A leucine lies exposed among arginines on a helix of the target, a Fis family transcriptional regulator, and the starting design, a 72-residue helical minibinder, was modelled against that surface. All structures and outcomes here were computed, so any statement about binding is a prediction with no measurement behind it.

Target sequence: MNRKRNGGRYVSSKTSAKATLLPPKLESVRSLSLRSHIALAALRAGSGNGHLLSDLIRVLYLAWYLREAGFGAADRLLFPEAAEALERSAARATADNVWQVSPDDAAILERLLALHDQQLASTPVGAMLEAQKRLSRFAKSDRKTPWQDAGP

Starting design: SEELKKELEKLKKEVEKLYKKVKKEKPDSDDMEEVKSMYDMLMPLVDNATEEDLKFIIKILEMMRDYFKSLL

Predicted starting complex, target first:
């Protein structure tokens, strides 16, 4: 039983047709938000790891697809800025074995998490399912970022 | 700094009390034990936290309080 990987993080494919019109349950929203914010707290403190960094990368890409679907208000530049912040942390971990984000990078990532909290509060389940499918397709592609082929 | 530490201690006690109440009243909540595990990971970070880190941890503790309240 692998509940930790699937434990109600986002939306299960077993969601009924009527339920897809409703936003995610409040306790699921809060649990997902907590996971993201704690990952950032650990990276701020130098106590992070690759799994926590990967969690934030997943949030970054999902937030992009939700914004592209019309959910959440954010400058498009937030996404490459957050990606660079995460890449700097990954590069430092590779070079120095230090899993940390700088205060300036943490501020960028806090803006990303604030956007995603807004998305979790307002996005219908059906739209969340679609964004998860797009993320899955991206993860299997050879594209480097979701926005690399987004036009002007 | 001493104000932040007092606020943190109050929130820590409140979250712990709420967790115990949820565990007693709603023991089958799927995410409850995962959030408790996150709390246990978070608390050691306090020992060497800067003032900015303390503000961040306090914000997360407020979110944990709200989470456990939402289960009741």

The binder's second helix placed V35, M38 and M41 against target L34 and I38, with a salt bridge from binder E34 to target R35. Its third helix ran from target R44 past H37 to E27. Each variant was made from the running best, and substitutions always refer to binder residues.

M38->V shortened a methionine that packed against target L34, R35 and I38. The substitution was computed to be unfavorable, and the variant had no reliable binding pose. A short, branched valine probably could not span the same surface.

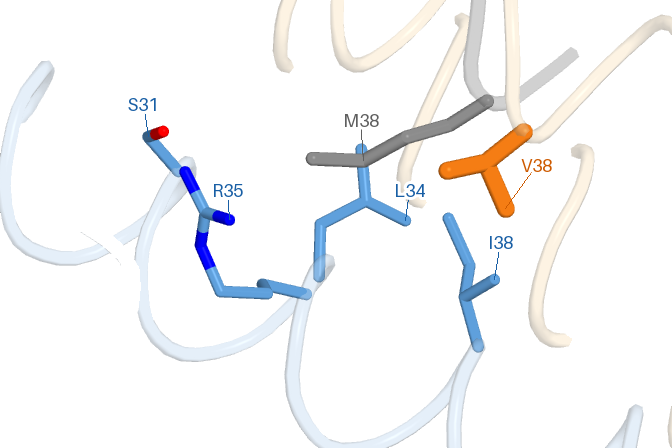
M38->V near target L34, R35 and I38, with the old side chain gray, the new one orange and target residues blue. Each close-up shows one of several predicted models, with close polar atoms joined by dashes; the text counts only contacts that most of the models share.

D53->N and D66->E came together. D53 had formed a salt bridge with target R44, and D66 had grazed target R30. The pair was superior by the score and became the running best. N53 hydrogen-bonded to the same arginine, E66 still only grazed its partner, and binder D31 stopped packing on target S31. These contacts do not explain the gain.

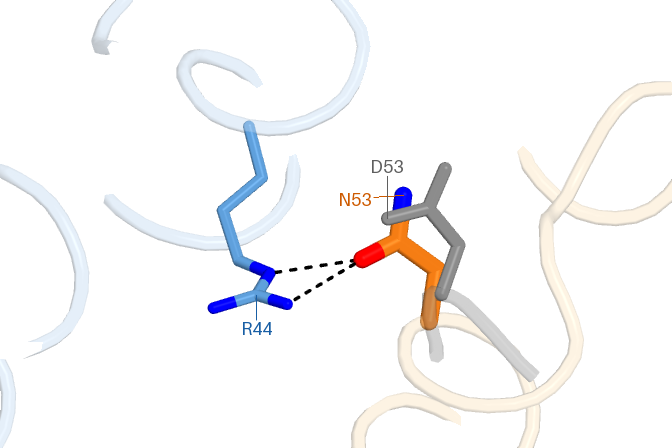
D53->N beside target R44.

I60->Y replaced an isoleucine resting on target H37 and I38, while E66->D shortened the glutamate near target R30. This variant was far inferior by the score, with no dependable pose. Aspartate at 66 had been tolerated in the starting design, so crowding by the tyrosine ring is the likelier cause.

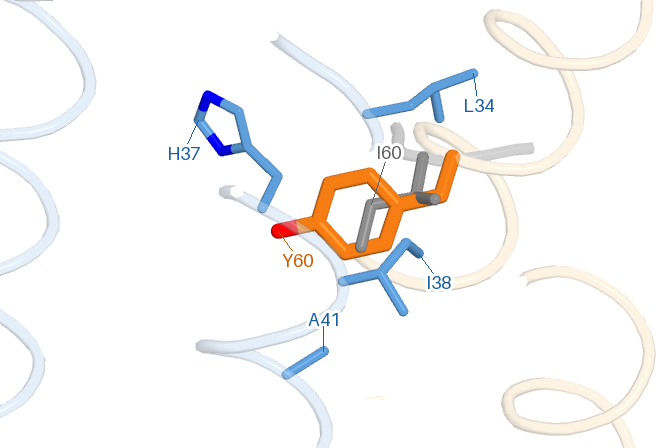
I60->Y among target L34, H37, I38 and A41.

F56->L, I60->E and M63->F altered the third helix, where F56 had touched target R44 and E110, I60 target H37 and I38, and M63 target S33, L34 and H37. The combination was computed to be strongly unfavorable and could not be placed with confidence. Burying a carboxylate at 60 may have been costly, though no substitution was isolated.

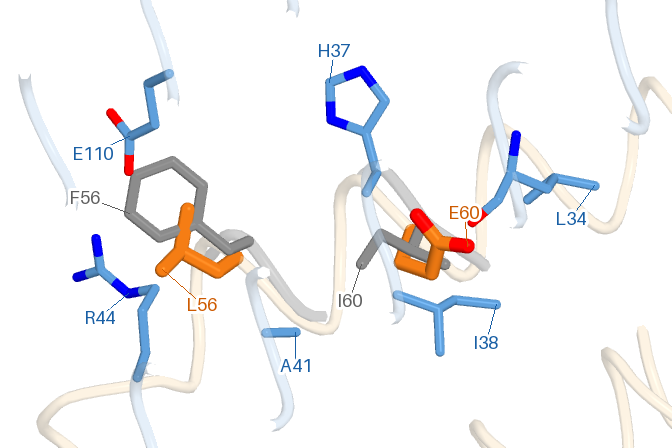
F56->L and I60->E, overlaid on the earlier design's pose, with target H37, I38, R44 and E110.

L45->K put a charge in place of a leucine that lay against target A42. The score was essentially unchanged, and the leucine was kept. K45 reached target S47, and binder L42 met target A41, while binder M38 lost target L34. Position 45 probably sits near enough to solvent to accommodate a lysine.

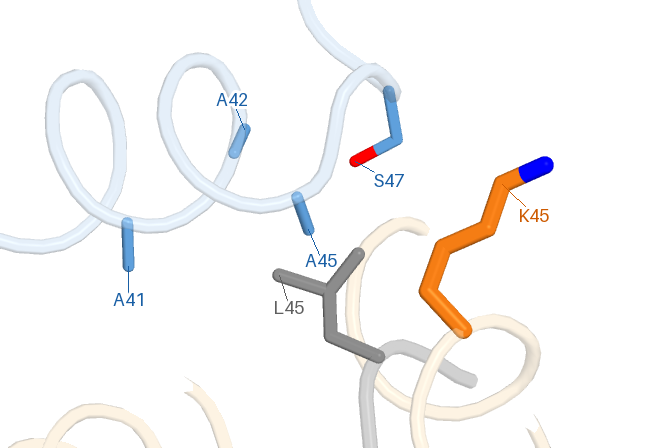
L45->K near target A42, A45 and S47.

N53->Q lengthened the amide that hydrogen-bonded to target R44, and E66->M removed the acid near target R30. Together they were computed to be highly unfavorable, leaving the pose uncertain. The loss is hard to explain from such peripheral contacts.

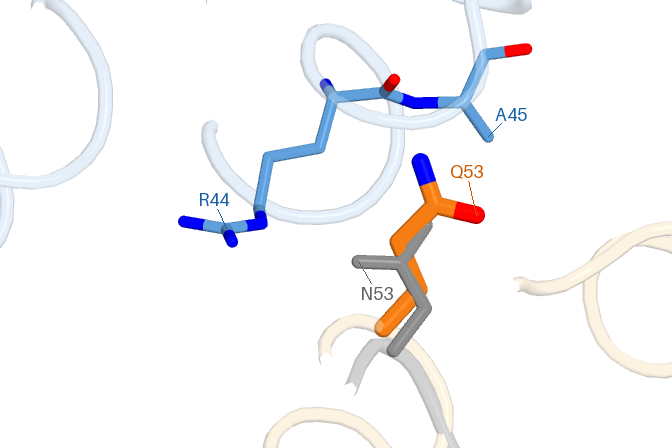
N53->Q beside target R44 and A45.

E34->K, M38->Q and I60->M changed the salt-bridge partner of target R35 and the side chains covering target L34, H37 and I38. By the score the variant was much inferior, and no trustworthy pose emerged. A lysine facing an arginine and a polar amide on a nonpolar patch could each have contributed.

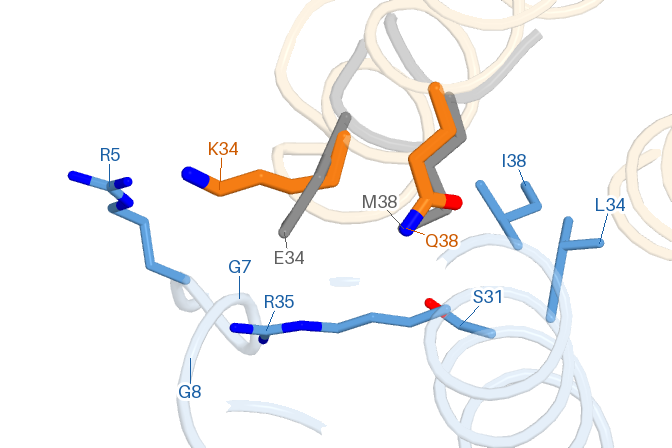
M38->Q and E34->K with target L34, R35 and I38.

E34->G removed the side chain paired with target R35, and M63->I put a branched residue where methionine had lain across target S33, L34 and H37. The result was computed to be very unfavorable, again without a settled pose. Glycine cannot form the salt bridge and tends to destabilize helices, but the isoleucine may also have fitted poorly.

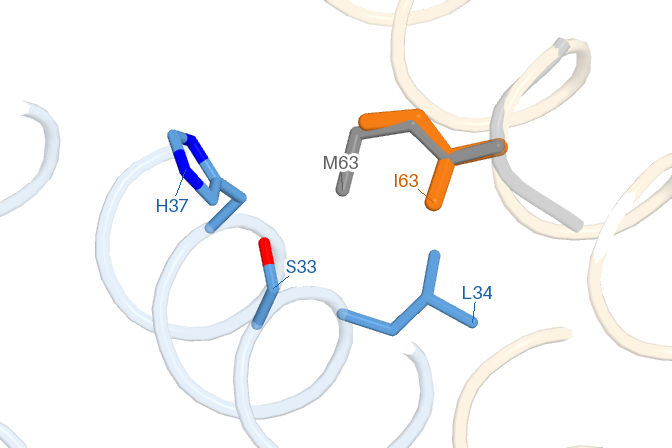
M63->I against target S33, L34 and H37.

E34->W, made alone, exchanged that same salt-bridging glutamate for a large aromatic. It was inferior by the score. W34 packed on target R35 and I38, but binder M38 lost target L34 and R35. The new packing apparently did not make up for the missing charge pair and methionine contacts.

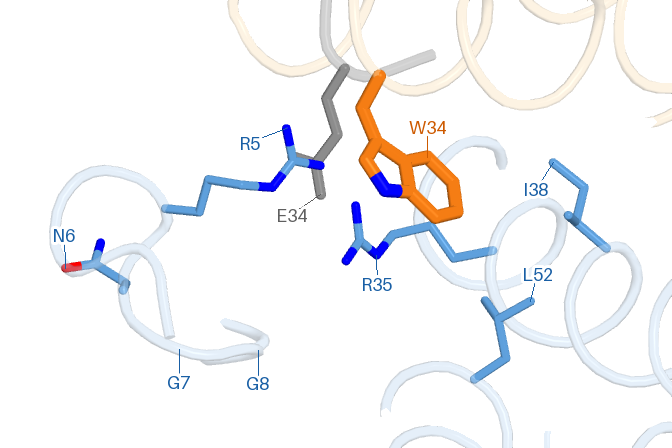
E34->W near target G7, G8, R35 and I38.

V35->P and M38->K replaced residues that both touched target L34, with the methionine also covering target R35 and I38. This pairing was computed to be severely unfavorable and gave no credible pose. Proline can disrupt a helix from within, and lysine would bring positive charge close to target R35.

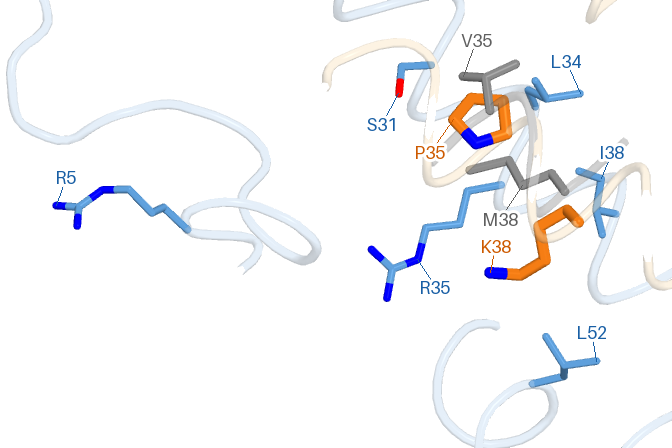
M38->K and V35->P with target L34, R35 and I38.

M38->F, E66->D and L71->F affected the methionine over target L34, R35 and I38, the glutamate near target R30, and the leucine on target E27. The variant was far inferior by the score, and its placement was unreliable. A rigid ring at 38 may fit worse than flexible methionine, although the other substitutions could share the blame.

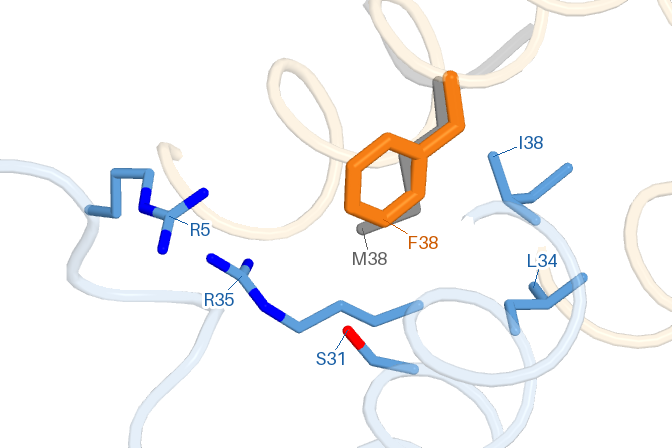
M38->F against target L34, R35 and I38.

D30->P changed the loop just before the binder's second helix, where the aspartate had touched target R3. It was computed to be strongly favorable and became the running best. P30 only brushed target R5. Binder Y67 gained target S31, while the hydrogen bonds from binder D31 to target S31 and from binder N53 to target R44 disappeared, as did binder M64's contact with target I38. Since the contacts offer little explanation, the proline may have helped by stiffening the loop.

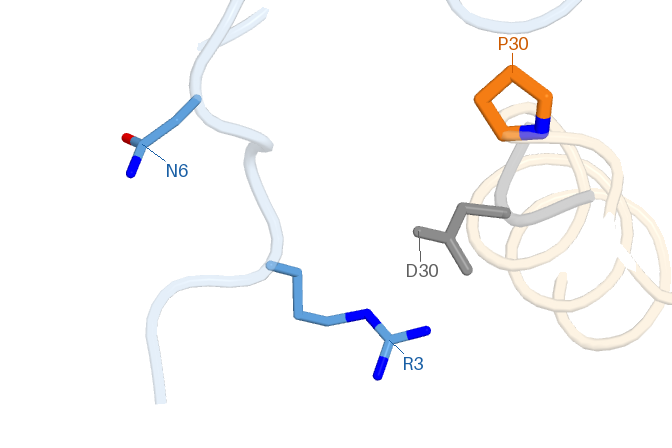
D30->P near target R3 and N6.

K6->R, F56->Y and I60->V were combined. K6 had no lasting target contact, F56 packed on target R44 and E110, and I60 on target H37 and I38. The variant was superior by the score, and all three were carried forward. Y56 hydrogen-bonded to target H37 and packed on it and on target L40, A41, R44 and E110. V60 kept the isoleucine's partners, binder L42 gained target I38, and R6 stayed clear of the target. The tyrosine's hydroxyl is a plausible source of the gain, perhaps with the smaller valine making room, but neither was tested alone.

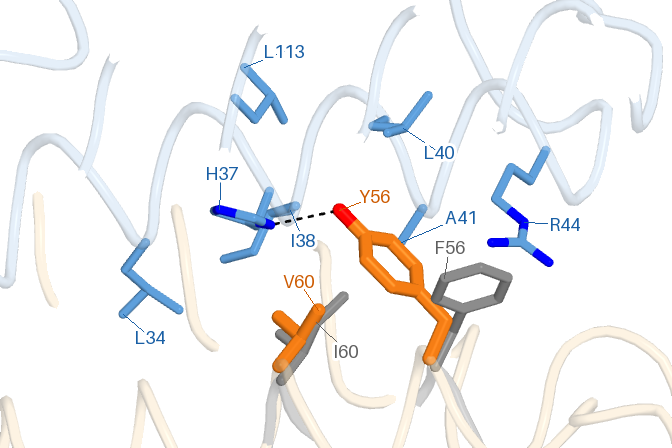
F56->Y and I60->V with target H37, I38, L40, A41 and R44.

E34->W was then paired with Y56->V. E34 had touched target G7 and formed the salt bridge to target R35, and Y56 had spanned target H37 to E110. The outcome was computed to be markedly unfavorable. V56 touched only target R44. W34 packed on target G7, G8 and R35 and hydrogen-bonded to target S31, while binder D31 lost a salt bridge to target R9. The tryptophan had already hurt alone, and losing the tyrosine probably added to the cost.

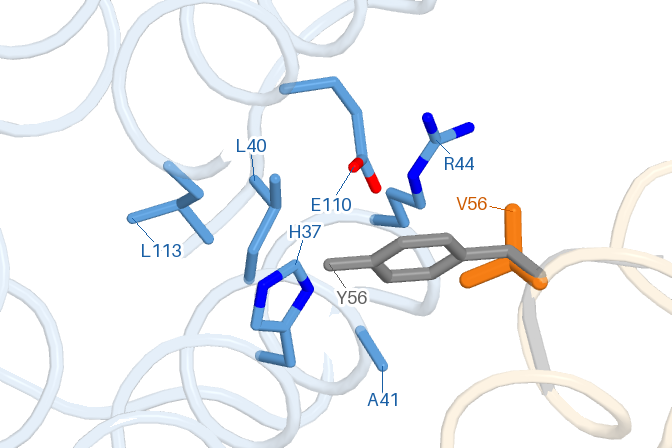
Y56->V with target H37, L40, A41, R44 and E110.

P30->Q, D31->S and E52->L replaced a proline grazing target R9, the aspartate salt-bridged to it, and a glutamate skimming target R44 and P103. The score was about level, so the running best stood. Binder Q30 and S31 made no steady contact, and binder L52 formed a backbone hydrogen bond with target R44. Proline was evidently not essential in this setting, so its earlier benefit may partly have come from removing the aspartate, unless effects cancelled here.

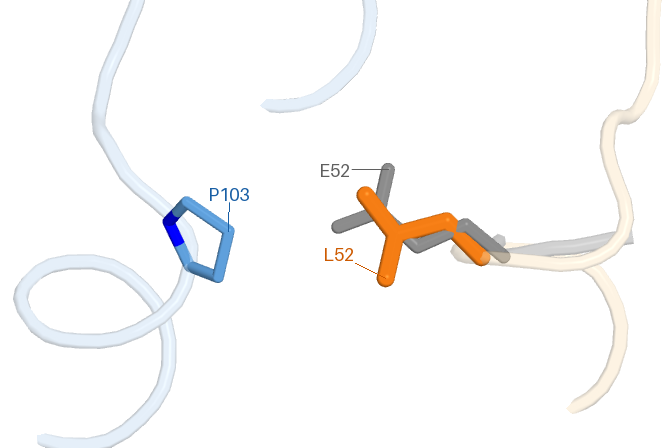
E52->L near target P103.

E52->Q neutralized the glutamate that lightly touched target R44 and P103. It was computed to be roughly neutral and was not kept. Q52 still grazed target R44, and the salt bridge from binder D31 to target R9 was absent. Neither that bridge nor the charge at 52 seemed to matter much.

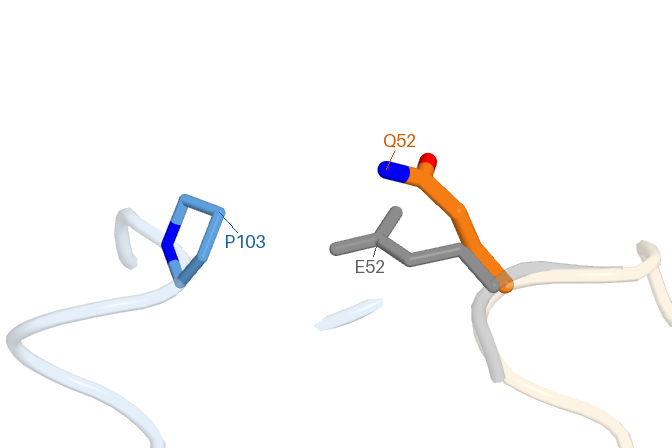
E52->Q near target P103.

The best design overall carried K6->R, D30->P, D53->N, F56->Y, I60->V and D66->E. It was far superior to the start by the score, with a confidently predicted interface.

Final design: SEELKRELEKLKKEVEKLYKKVKKEKPDSPDMEEVKSMYDMLMPLVDNATEENLKYIIKVLEMMREYFKSLL

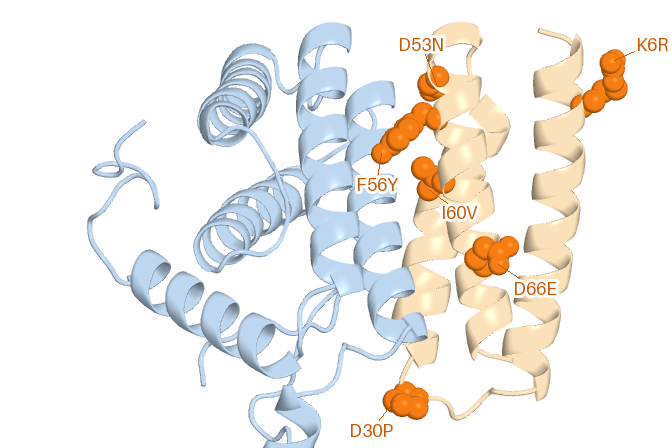
The final complex, with the target pale blue, the binder pale orange and side chains that differ from the start as orange spheres.

The predictions favor a binder that covers target L34, H37 and I38 with nonpolar side chains: a long, flexible methionine at 38, a compact valine or isoleucine at 60, and support from M41, L42, M63, M64 and Y67. They also favor glutamate at 34 facing target R35, and an aromatic at 56, with tyrosine able to hydrogen-bond to target H37. Proline suited loop position 30, while binder positions 31, 45 and 52 appeared tolerant. Valine at 38 and tryptophan at 34 should be avoided, as each was unfavorable alone. The evidence against bulk or charge at 38 and 60, a small residue at 56, and glycine or proline within the second helix is less direct, because those substitutions came only in combinations.